Side-chain substitutions in a minibinder against a DjlA domain protein

The binder covers a mostly helical surface, part hydrophobic and part polar, on a co-chaperone DjlA N-terminal domain-containing protein from Paenibacillaceae. Every structure and binding outcome here is computed, not measured.

The target, possibly one domain of the full protein: MKEAADAATHPKLYEIRLLICVAQADGYLDDEEMERIFHQVNLDIFTVRERQVFHDDLENAKDPEVLAREVSPYLSVPEKMMLLRKMFKLAALDKDIAKEEISVIYTIGHALDIARSKIEQVESWVIEGISWLKRWDSIIGSESSVKDKNITY

The starting minibinder, 82 residues long: MSSSGLSKEEILAALKKLDKDNDKALDEMIDKIKEFVDSLGPDSGDYRDMFDVAKAHKGNRRRLRFDFIMFAVFLEQKIAAQ

Folding the sequences together gives this model.
């Protein structure tokens, strides 16, 4: 029997778990990625037990395909698309974008029953958005827009 | 309002010092967080739980970073909600 909360009752738990899977894909999860992941949700919605699930996921890598299939019935199509966007944003913070992270995101998107062409559109949208923010930072002589972990685009 | 003045930025800055293998900085950060949690008294709630979990894994730097970054974000969110 699963130790963690049911995907049906708390799909936000699975959102964080899947983001951890993406960030761990190349075997390295840095402080900036951890901070970004925790900003995706109000941490107060989780119990102590549910937060222990995140600890276990850090120490014992889980299969992202399995997690995605478990949560898929409880997410709407817009929610699935927004989750993919978060994953690509997380991956794009790494200046050396790892093929492993992108591969995991596509595996998750497929397991969520999202057509590959739609997954590609979300990836392109995120990359274009980062370029757009970089243009503004160049105009003002700062990197604040690209580095703001709370900016949604 | 934080009575001790602890902030997310202070915790993150202290974690960067751990990259330099500085055990004194680790102990100072733990003491500062403990002082903050103690100052909350009966209002410490989830702060105490998260601190205790993090401290229990002091010997595992990866786990420690994860736990204290989660604490730092939780603190920021609670301050913003005031």
């Amino acid at each position: 029997m699963k130790e963690a909360a049911d995907a049906a009752t708390h799909p936000k738990l699975y959102e964080i778990r899947l983001l951890i899977c993406v960030a761990q894909a190349d075997g390295y999860l840095d402080d900036e990625e951890m901070e970004r992941i925790f900003h995706q949700v109000n941490l107060d919605i989780f119990t102590v037990r549910e937060r222990q699930v995140f600890h276990d996921d850090l120490e014992n890598a889980k299969d992202p395909e399995v997690l995605a299939r478990e949560v898929s019935p409880y997410l709407s199509v817009p929610e699935k698309m927004m989750l993919l966007r978060k994953m690509f944003k997380l991956a794009a913070l790494d200046k050396d974008i790892a093929k492993e992270e992108i591969s995991v995101i596509y595996t998750i998107g497929h397991a969520l029953d999202i057509a590959r062409s739609k997954i590609e559109q979300v990836e392109s949208w995120v990359i274009e958005g980062i370029s757009w923010l970089k243009r503004w930072d160049s105009i003002i002589g700062s990197e604040s827009s690209v580095k703001d972990k709370n900016i949604t685009y | 309002m934080s009575s001790s003045g602890l902030s997310k930025e202070e915790i993150l800055a202290a974690l960067k010092k751990l990259d330099k293998d500085n055990d004194k900085a680790l102990d100072e950060m733990i003491d500062k967080i403990k002082e903050f949690v103690d100052s909350l008294g009966p209002d410490s709630g989830d702060y105490r739980d998260m601190f205790d979990v993090a401290k229990a894994h002091k010997g595992n730097r990866r786990r420690l970073r994860f736990d204290f970054i989660m604490f730092a974000v939780f603190l920021e969110q609670k301050i913003a909600a005031q």

Each candidate makes substitutions in the incumbent, the best binder so far, and is compared with it.

1. Would Asp46Leu with Val53Ser hurt binding? In binder helix 3, Asp46 forms a salt bridge with target Arg51 but lies near the like-charged target Asp44. Val53 grazes target Gln52 and His55.

Prediction: Yes, the pair is expected to hurt, and the incumbent stays. Leu46 rests against target Asp44 and Arg51, and Ser53 hydrogen-bonds to target His55. Losing the salt bridge may outweigh relieving the repulsion, though either substitution could be responsible.

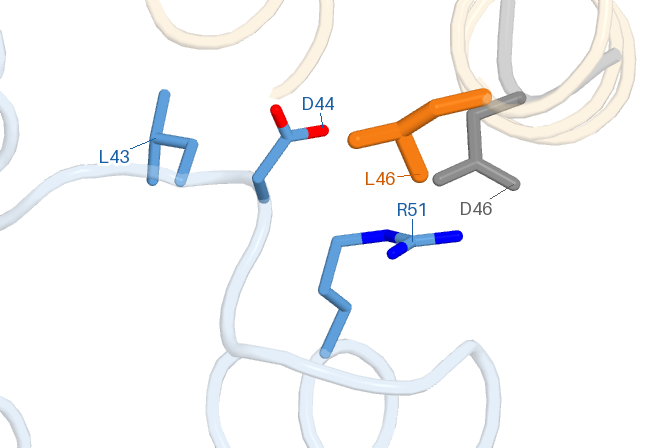
Asp46Leu near target Leu43, Asp44 and Arg51, with the old side chain gray, the new one orange and target residues blue. Dashes in these pictures mark polar contacts in a single prediction; the description keeps to bonds found in a majority of the models.

2. Do Arg65Tyr and Gln77Met help or harm binding? In binder helix 4, Arg65 pairs with target Asp31, and Gln77 hydrogen-bonds to the backbone of target Val41 and Leu43.

Prediction: They harm it greatly and are dropped. No reliable bound arrangement emerges. Tyrosine lacks arginine's charge and methionine lacks glutamine's amide, so the loss of either polar link might contribute.

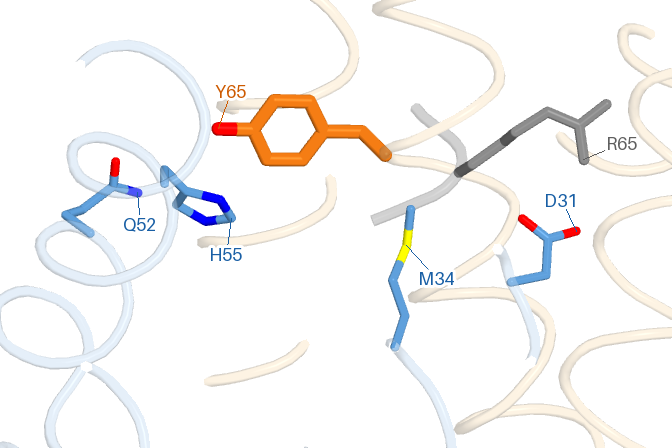
Arg65Tyr laid onto the earlier design's pose, with target Asp31, Met34, Gln52 and His55.

3. Is binding preserved with Arg63His? Arg63, in binder helix 4, lies against target His55 and hydrogen-bonds to it.

Prediction: Yes, essentially preserved, so the incumbent stays. His63 touches target His55 and Glu59, hydrogen-bonding to the backbone of the former and to the latter. Binder Asp46 and Lys78 lose their salt bridges, while Met70 and Gln77 gain packing. These changes may roughly cancel.

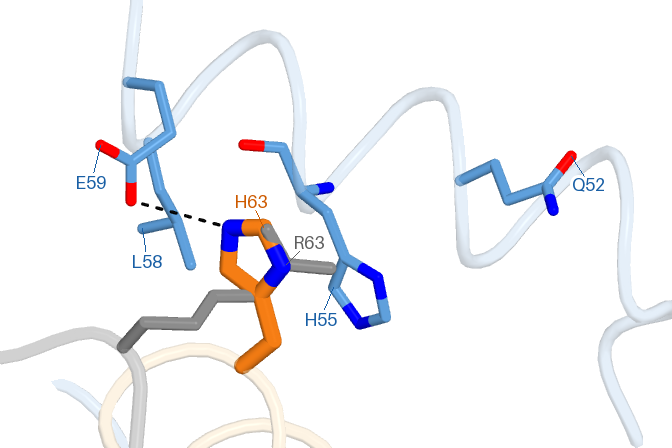
Arg63His with target Gln52, His55, Leu58 and Glu59.

4. Would Val73Thr weaken the binder's hold? Val73, in helix 4, nestles among target Phe38, His39 and Leu43.

Prediction: Yes, it is modelled as weaker and is discarded. Thr73 keeps the same neighbors. Threonine has nearly valine's shape but replaces a methyl with a hydroxyl, which probably suits this greasy site less well.

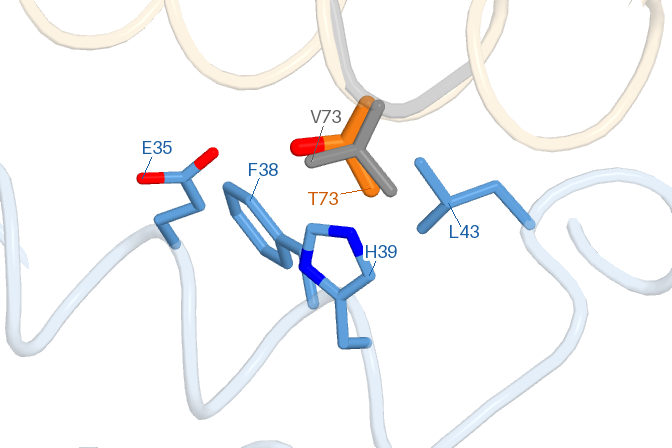
Val73Thr with target Glu35, Phe38, His39 and Leu43.

5. Does Leu64Val help or harm binding? Leu64 sits in binder helix 4 and has no consistent contact with the target.

Prediction: It helps, and this candidate becomes the incumbent. Val64 makes no consistent contact either, so contacts do not explain the gain. The smaller side chain might alter how the binder's own helices settle together.

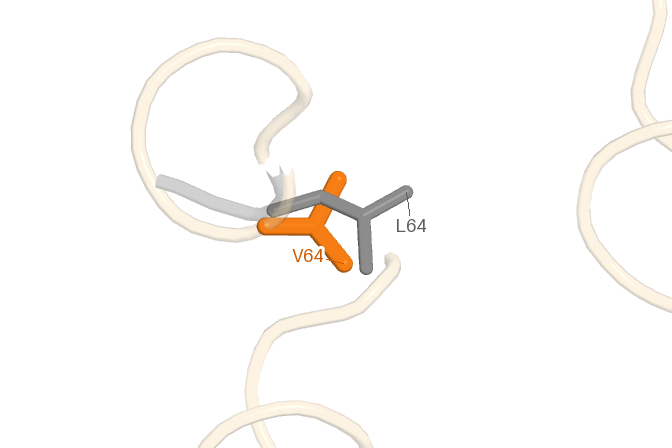
Leu64Val, with no target residue near enough to draw.

6. Is binding preserved with Asp49Glu and Ile69Ala? Asp49, in binder helix 3, touches target Val48. Ile69, in helix 4, spans target Asp31, Met34, Glu35 and Phe38.

Prediction: No, it is reduced, and neither substitution is kept. Glu49 only brushes target Val48, and Ala69 reaches just Met34. The packing lost with the short alanine is a plausible cause, though its effect is not isolated.

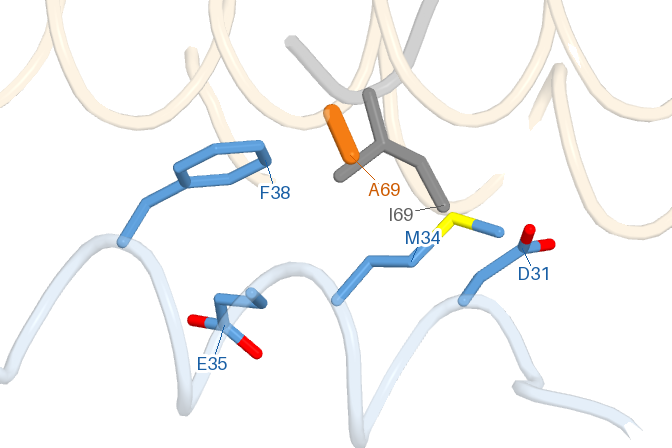
Ile69Ala with target Asp31, Met34, Glu35 and Phe38.

7. Would Asp46Thr, Asp49Glu and Arg63Leu together hurt binding? Binder Asp46 lies near target Asp44 and pairs with Arg51, binder Asp49 touches target Val48, and binder Arg63 now rests on target His55 and Glu59.

Prediction: No, they should help, and all three enter the incumbent. Thr46 makes little contact, while Glu49 keeps target Val48 and takes over the salt bridge to Arg51. Leu63 covers target His55, Leu58 and Glu59. Moving the acid may preserve the attraction while easing repulsion from target Asp44, but no single substitution can take the credit.

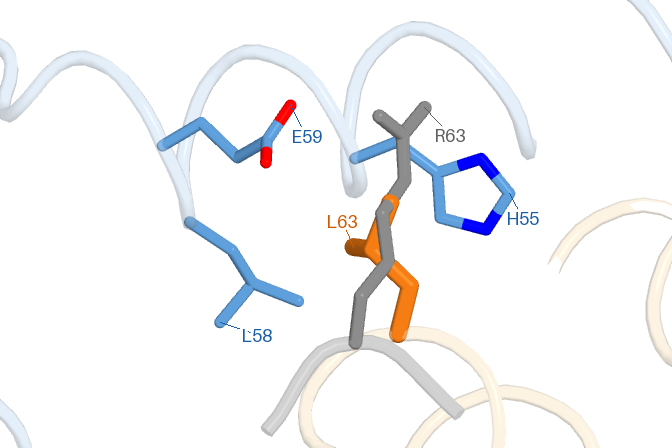
Arg63Leu with target His55, Leu58 and Glu59.

8. Do Asp67Ser, Ile69Arg and Met70Tyr, all in helix 4, help or harm binding? Asp67 touches and hydrogen-bonds to target His55. Ile69 spans target Asp31, Met34, Glu35 and Phe38, and Met70 meets target Phe38, Leu43 and Arg51.

Prediction: They harm it greatly, and the incumbent stands. Ser67 keeps the hydrogen bond but not the packing. Arg69 gains a salt bridge to target Glu35, while Tyr70 adds target Phe54 and a hydrogen bond to the Leu43 backbone. These gains leave the result unexplained, although burying larger, more polar groups may be costly.

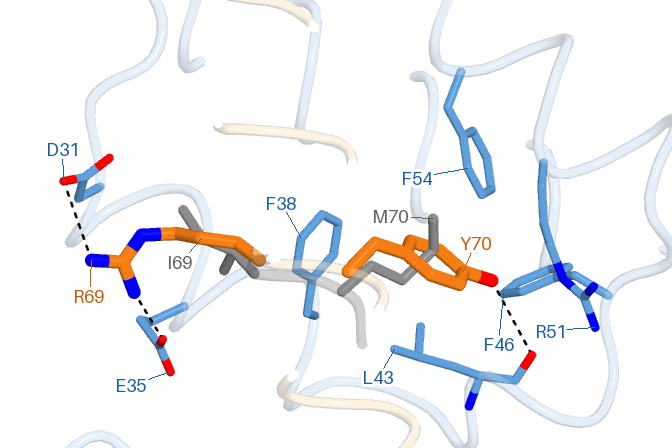
Ile69Arg and Met70Tyr with target Asp31, Glu35, Phe38, Leu43, Phe46, Arg51 and Phe54.

9. Is binding preserved with Phe66Tyr and Ile69Val? Phe66, in binder helix 4, fills a pocket formed by target Ile20, Met34, Phe38, Phe54, His55 and Leu58. Ile69 lies alongside, across target Asp31, Met34, Glu35 and Phe38.

Prediction: No, it is reduced, and the pair is set aside. Tyr66 retains only target Met34 and Leu58, Val69 loses target Phe38, and binder Arg62 leaves target Leu58. The added hydroxyl may fit poorly in the hydrophobic pocket, and the shorter valine may also contribute.

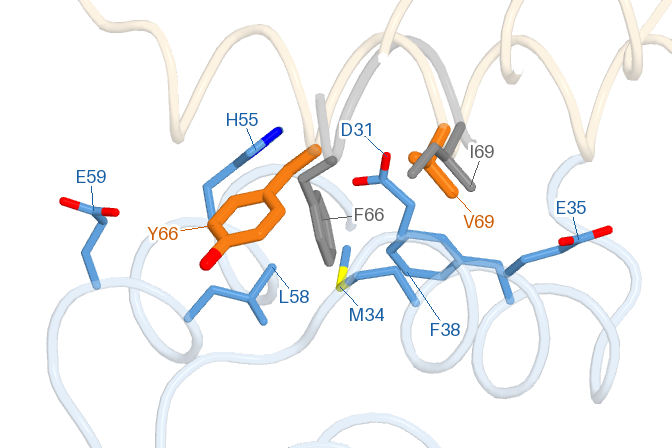
Phe66Tyr and Ile69Val with target Asp31, Met34, Glu35, Phe38, His55, Leu58 and Glu59.

10. Would Met50Leu, Arg62Tyr and Phe66Tyr hurt binding? Met50, in binder helix 3, skims target Arg51. Arg62, in helix 4, touches target Leu58 and hydrogen-bonds to its backbone and to Gln24. Phe66 occupies the pocket.

Prediction: Yes, a large loss is expected, and the incumbent remains. The candidate has no dependable placement on the target. Tyr66 is again a suspect, perhaps compounded by removing Arg62's hydrogen bonds.

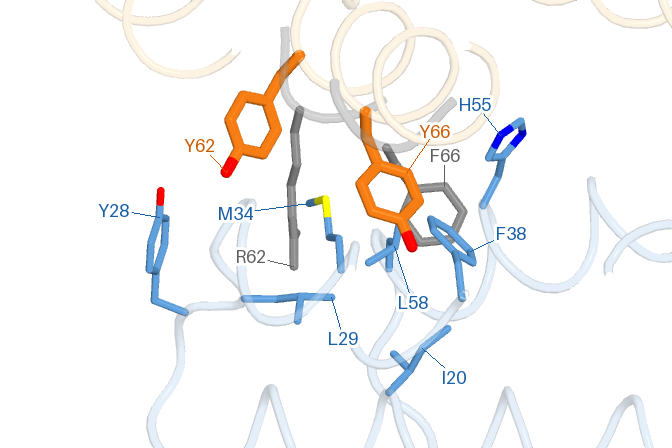
Phe66Tyr and Arg62Tyr laid onto the earlier design's pose, with target Ile20, Tyr28, Leu29, Met34, Phe38, His55 and Leu58.

11. Do Phe66His and Gln77Glu help or harm binding? Binder Phe66 fills the pocket, while Gln77 touches target Leu43 and hydrogen-bonds to the backbone of target Val41 and Leu43.

Prediction: They harm it severely and are not kept. The bound geometry is too uncertain to read contacts from. Histidine is polar for this pocket, and charged glutamate cannot donate hydrogen bonds as glutamine does, so either could be at fault.

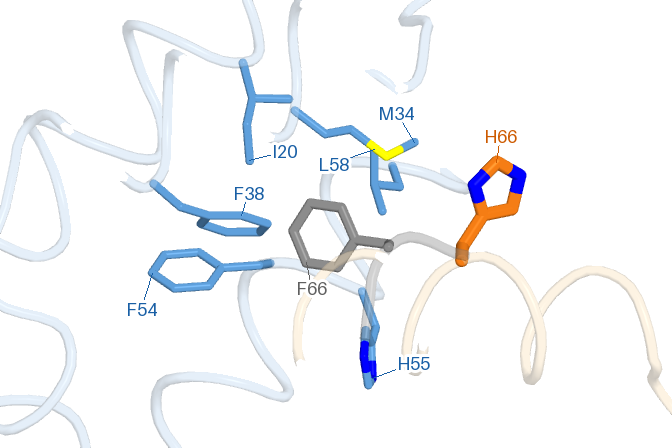
Phe66His laid onto the earlier design's pose, with target Ile20, Met34, Phe38, Phe54, His55 and Leu58.

12. Is binding preserved with Glu49Leu and Phe66Leu? Binder Glu49 touches target Val48 and pairs with Arg51, and binder Phe66 lines the pocket as far as target Ile20.

Prediction: No, it is greatly reduced, and the incumbent holds. Leu49 keeps target Val48 but forfeits the salt bridge. Leu66 retains its pocket contacts except target Ile20, and binder Ile69, Met70 and Val73 all lose some packing. The missing charge, a subtly shifted helix 4, or both may be responsible.

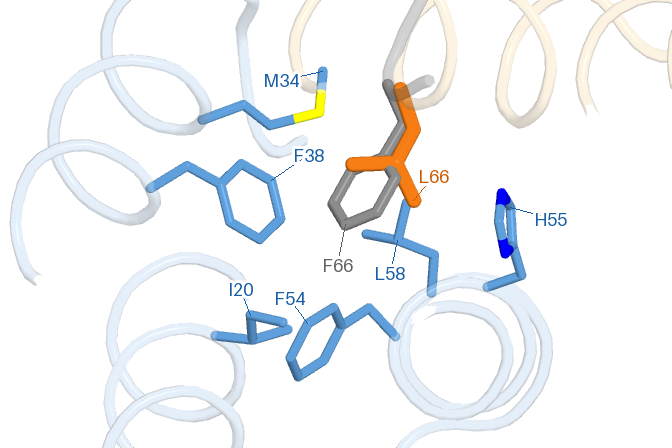
Phe66Leu with target Ile20, Met34, Phe38, Phe54, His55 and Leu58.

13. Would Lys8Tyr with Ile69Ala hurt binding? Lys8, in binder helix 1, pairs with target Glu35 and lies near the like-charged target Lys149. Ile69 covers target Asp31, Met34, Glu35 and Phe38.

Prediction: Yes, it should hurt badly, and both are dropped. Tyr8 has no lasting target contact, and Ala69 reaches only target Met34 and Phe38. Binder Leu63, Phe66 and Asp67 also lose packing. With candidate 6, this suggests that alanine is too small here, although the lost salt bridge may matter too.

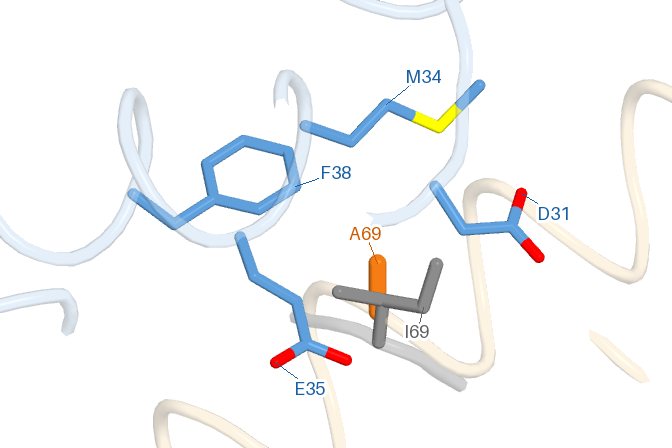
Ile69Ala beside target Asp31, Met34, Glu35 and Phe38.

14. Do Ile69Leu and Val73Ile help or harm binding? Binder Ile69 meets target Asp31, Met34, Glu35 and Phe38. A helical turn away, Val73 meets target Glu35, Phe38, His39 and Leu43.

Prediction: They harm it greatly, leaving the incumbent in place. Leu69 loses target Phe38, Ile73 loses target His39, and binder Phe66 no longer reaches target Ile20. Both replacements are hydrophobic, so shape probably matters at one or both positions.

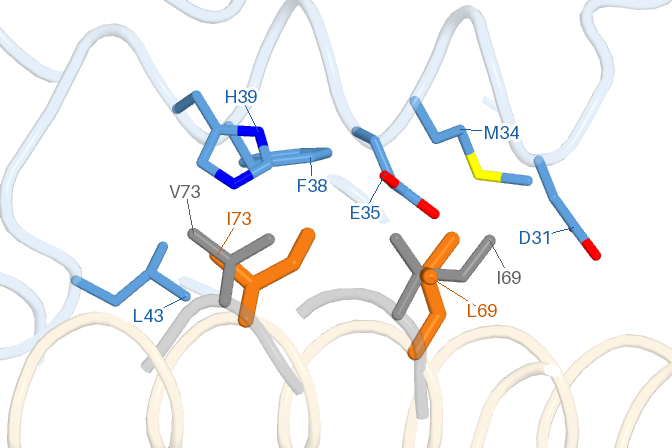
Val73Ile and Ile69Leu with target Asp31, Met34, Glu35, Phe38, His39 and Leu43.

15. Is binding preserved with Arg65His? Binder Arg65 forms a salt bridge with target Asp31.

Prediction: No, it falls sharply, and the candidate is discarded. His65 touches and hydrogen-bonds to target Asp31, whose salt bridge passes to binder Lys20. Binder Lys8 and Val73 lose target Glu35. A shorter, mostly neutral histidine may replace arginine poorly in this setting.

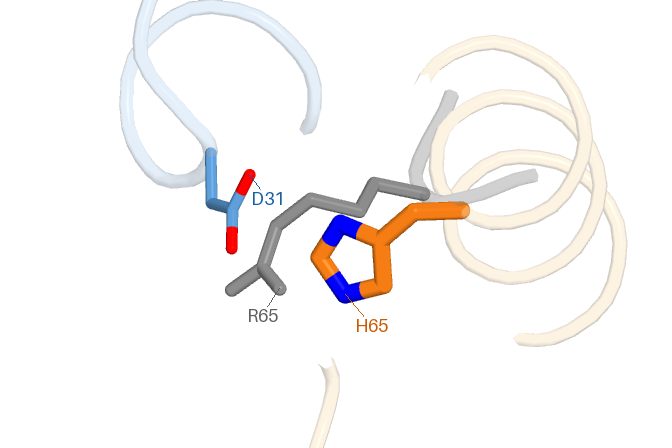
Arg65His with target Asp31.

16. Would Arg65His together with Phe66Met hurt binding? Binder Arg65 pairs with target Asp31, and Phe66 sits among target Ile20, Met34, Phe38, Phe54, His55 and Leu58.

Prediction: No, the pair should help, and it becomes part of the incumbent. His65 hardly contacts target Asp31, which pairs with binder Lys20, and Met66 keeps the pocket contacts except target Ile20. Comparison with candidate 15 credits Phe66Met, at least alongside His65. Flexible methionine may fit the pocket more comfortably, but contacts alone cannot explain it, since Leu66 touches the same residues in candidate 12.

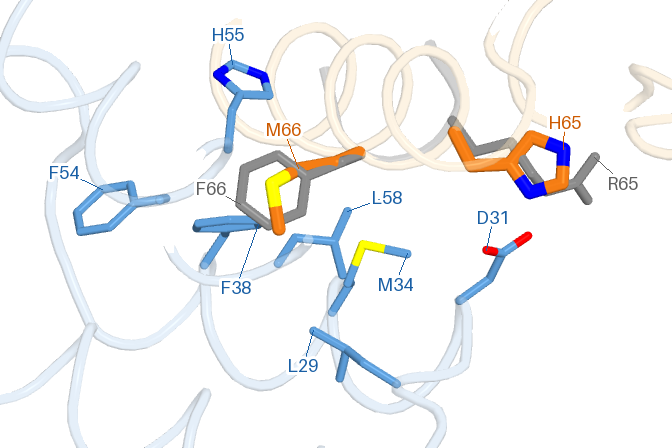
Phe66Met and Arg65His with target Leu29, Asp31, Met34, Phe38, Phe54, His55 and Leu58.

17. Does Phe74Leu help or harm binding? Phe74, in binder helix 4, lies against target Leu43 and Asp44.

Prediction: It harms binding and is not adopted. Leu74 keeps target Leu43 but loses Asp44. The broad aromatic ring probably covers this loop and helix junction better than leucine can.

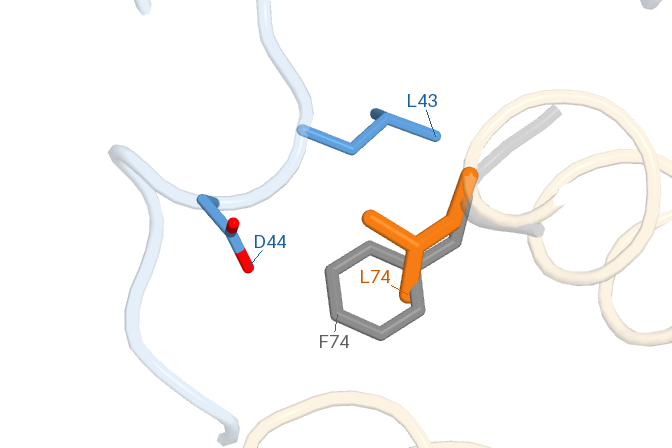
Phe74Leu with target Leu43 and Asp44.

18. Is binding preserved with Lys16Arg, Leu40Gln and Ala72His? These positions lie in binder helices 1, 2 and 4, respectively, and none regularly touches the target.

Prediction: No, it is reduced, and the incumbent stays. Arg16 and Gln40 remain without regular contacts, and His72 just brushes target Glu35. Binder Glu49 trades its salt bridge to target Arg51 for a backbone hydrogen bond, while Met70 and Phe74 lose some packing. The effect is probably indirect.

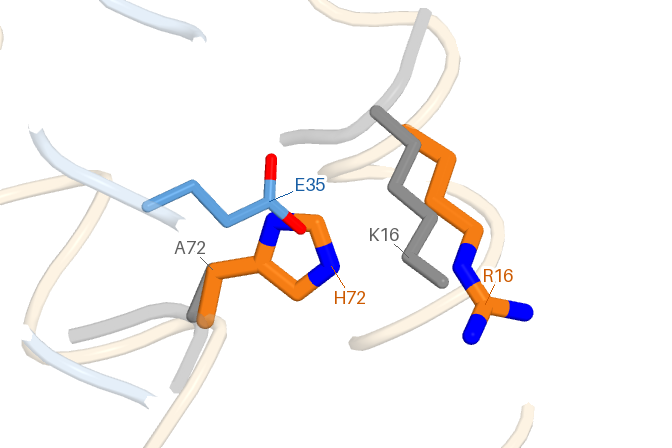
Ala72His and Lys16Arg with target Glu35.

19. Would Lys16Arg, Lys55Arg and Phe74Leu hurt binding? Binder Lys16 and Lys55, in helices 1 and 3, have no persistent target contacts. Phe74 meets target Leu43 and Asp44.

Prediction: Yes, a large loss is expected, and none is kept. Neither arginine engages the target, and Leu74 again loses target Asp44. Binder Lys20 and Glu49 lose their salt bridges, though Lys8 regains one. The drop exceeds that for Phe74Leu alone, suggesting that one or both arginines add an indirect cost.

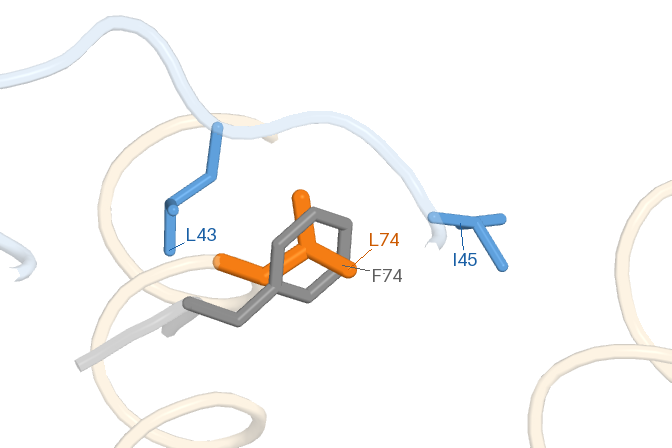
Phe74Leu with the old binder laid onto the new pose, showing target Leu43 and Ile45.

The best design overall is candidate 16, carrying Asp46Thr, Asp49Glu, Arg63Leu, Leu64Val, Arg65His and Phe66Met. It is predicted to bind far better than the starting design, with a confidently modelled interface.

Its sequence: MSSSGLSKEEILAALKKLDKDNDKALDEMIDKIKEFVDSLGPDSGTYREMFDVAKAHKGNRRLVHMDFIMFAVFLEQKIAAQ

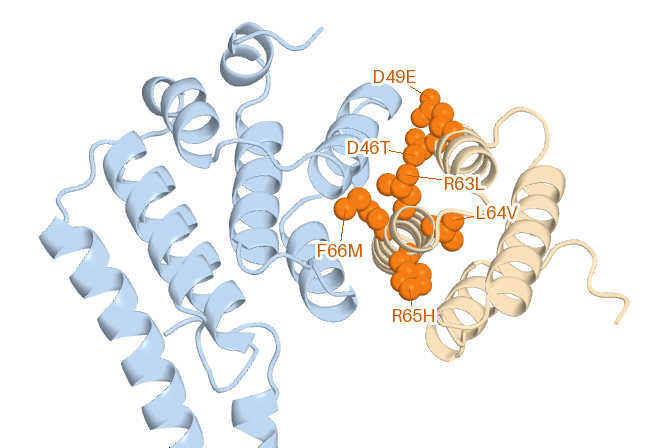
The final complex, with the target pale blue, the binder pale orange and side chains that differ from the start as orange spheres.

The predictions favor a closely fitted hydrophobic face on binder helix 4. Position 66 carries the pocket around target Met34, Phe38, Phe54 and Leu58, with methionine preferred over phenylalanine when His65 is present. Ile69, Met70 and Val73 continue that face toward target Leu43, and aromatic Phe74 extends it to Asp44. Leu63 covers target His55 and Glu59.

Around this core, the favored design places an acid at binder position 49 for target Arg51, neutral threonine at 46, and lysines at 20 and 78 for target Asp31 and Asp44. Binder Arg62 and Gln77 hydrogen-bond to the target backbone, Asp67 to target His55, and Glu76 to target His39. Many of these preferences rest on combined substitutions or on contacts alone.

The predictions disfavor threonine at binder position 73, leucine at 74, and histidine at 65 while Phe66 remains. Less directly, they argue against polar rings at 66 and against replacing Ile69 or Gln77. Even positions away from the target can shift predicted binding either way, and added contacts alone do not guarantee a better design.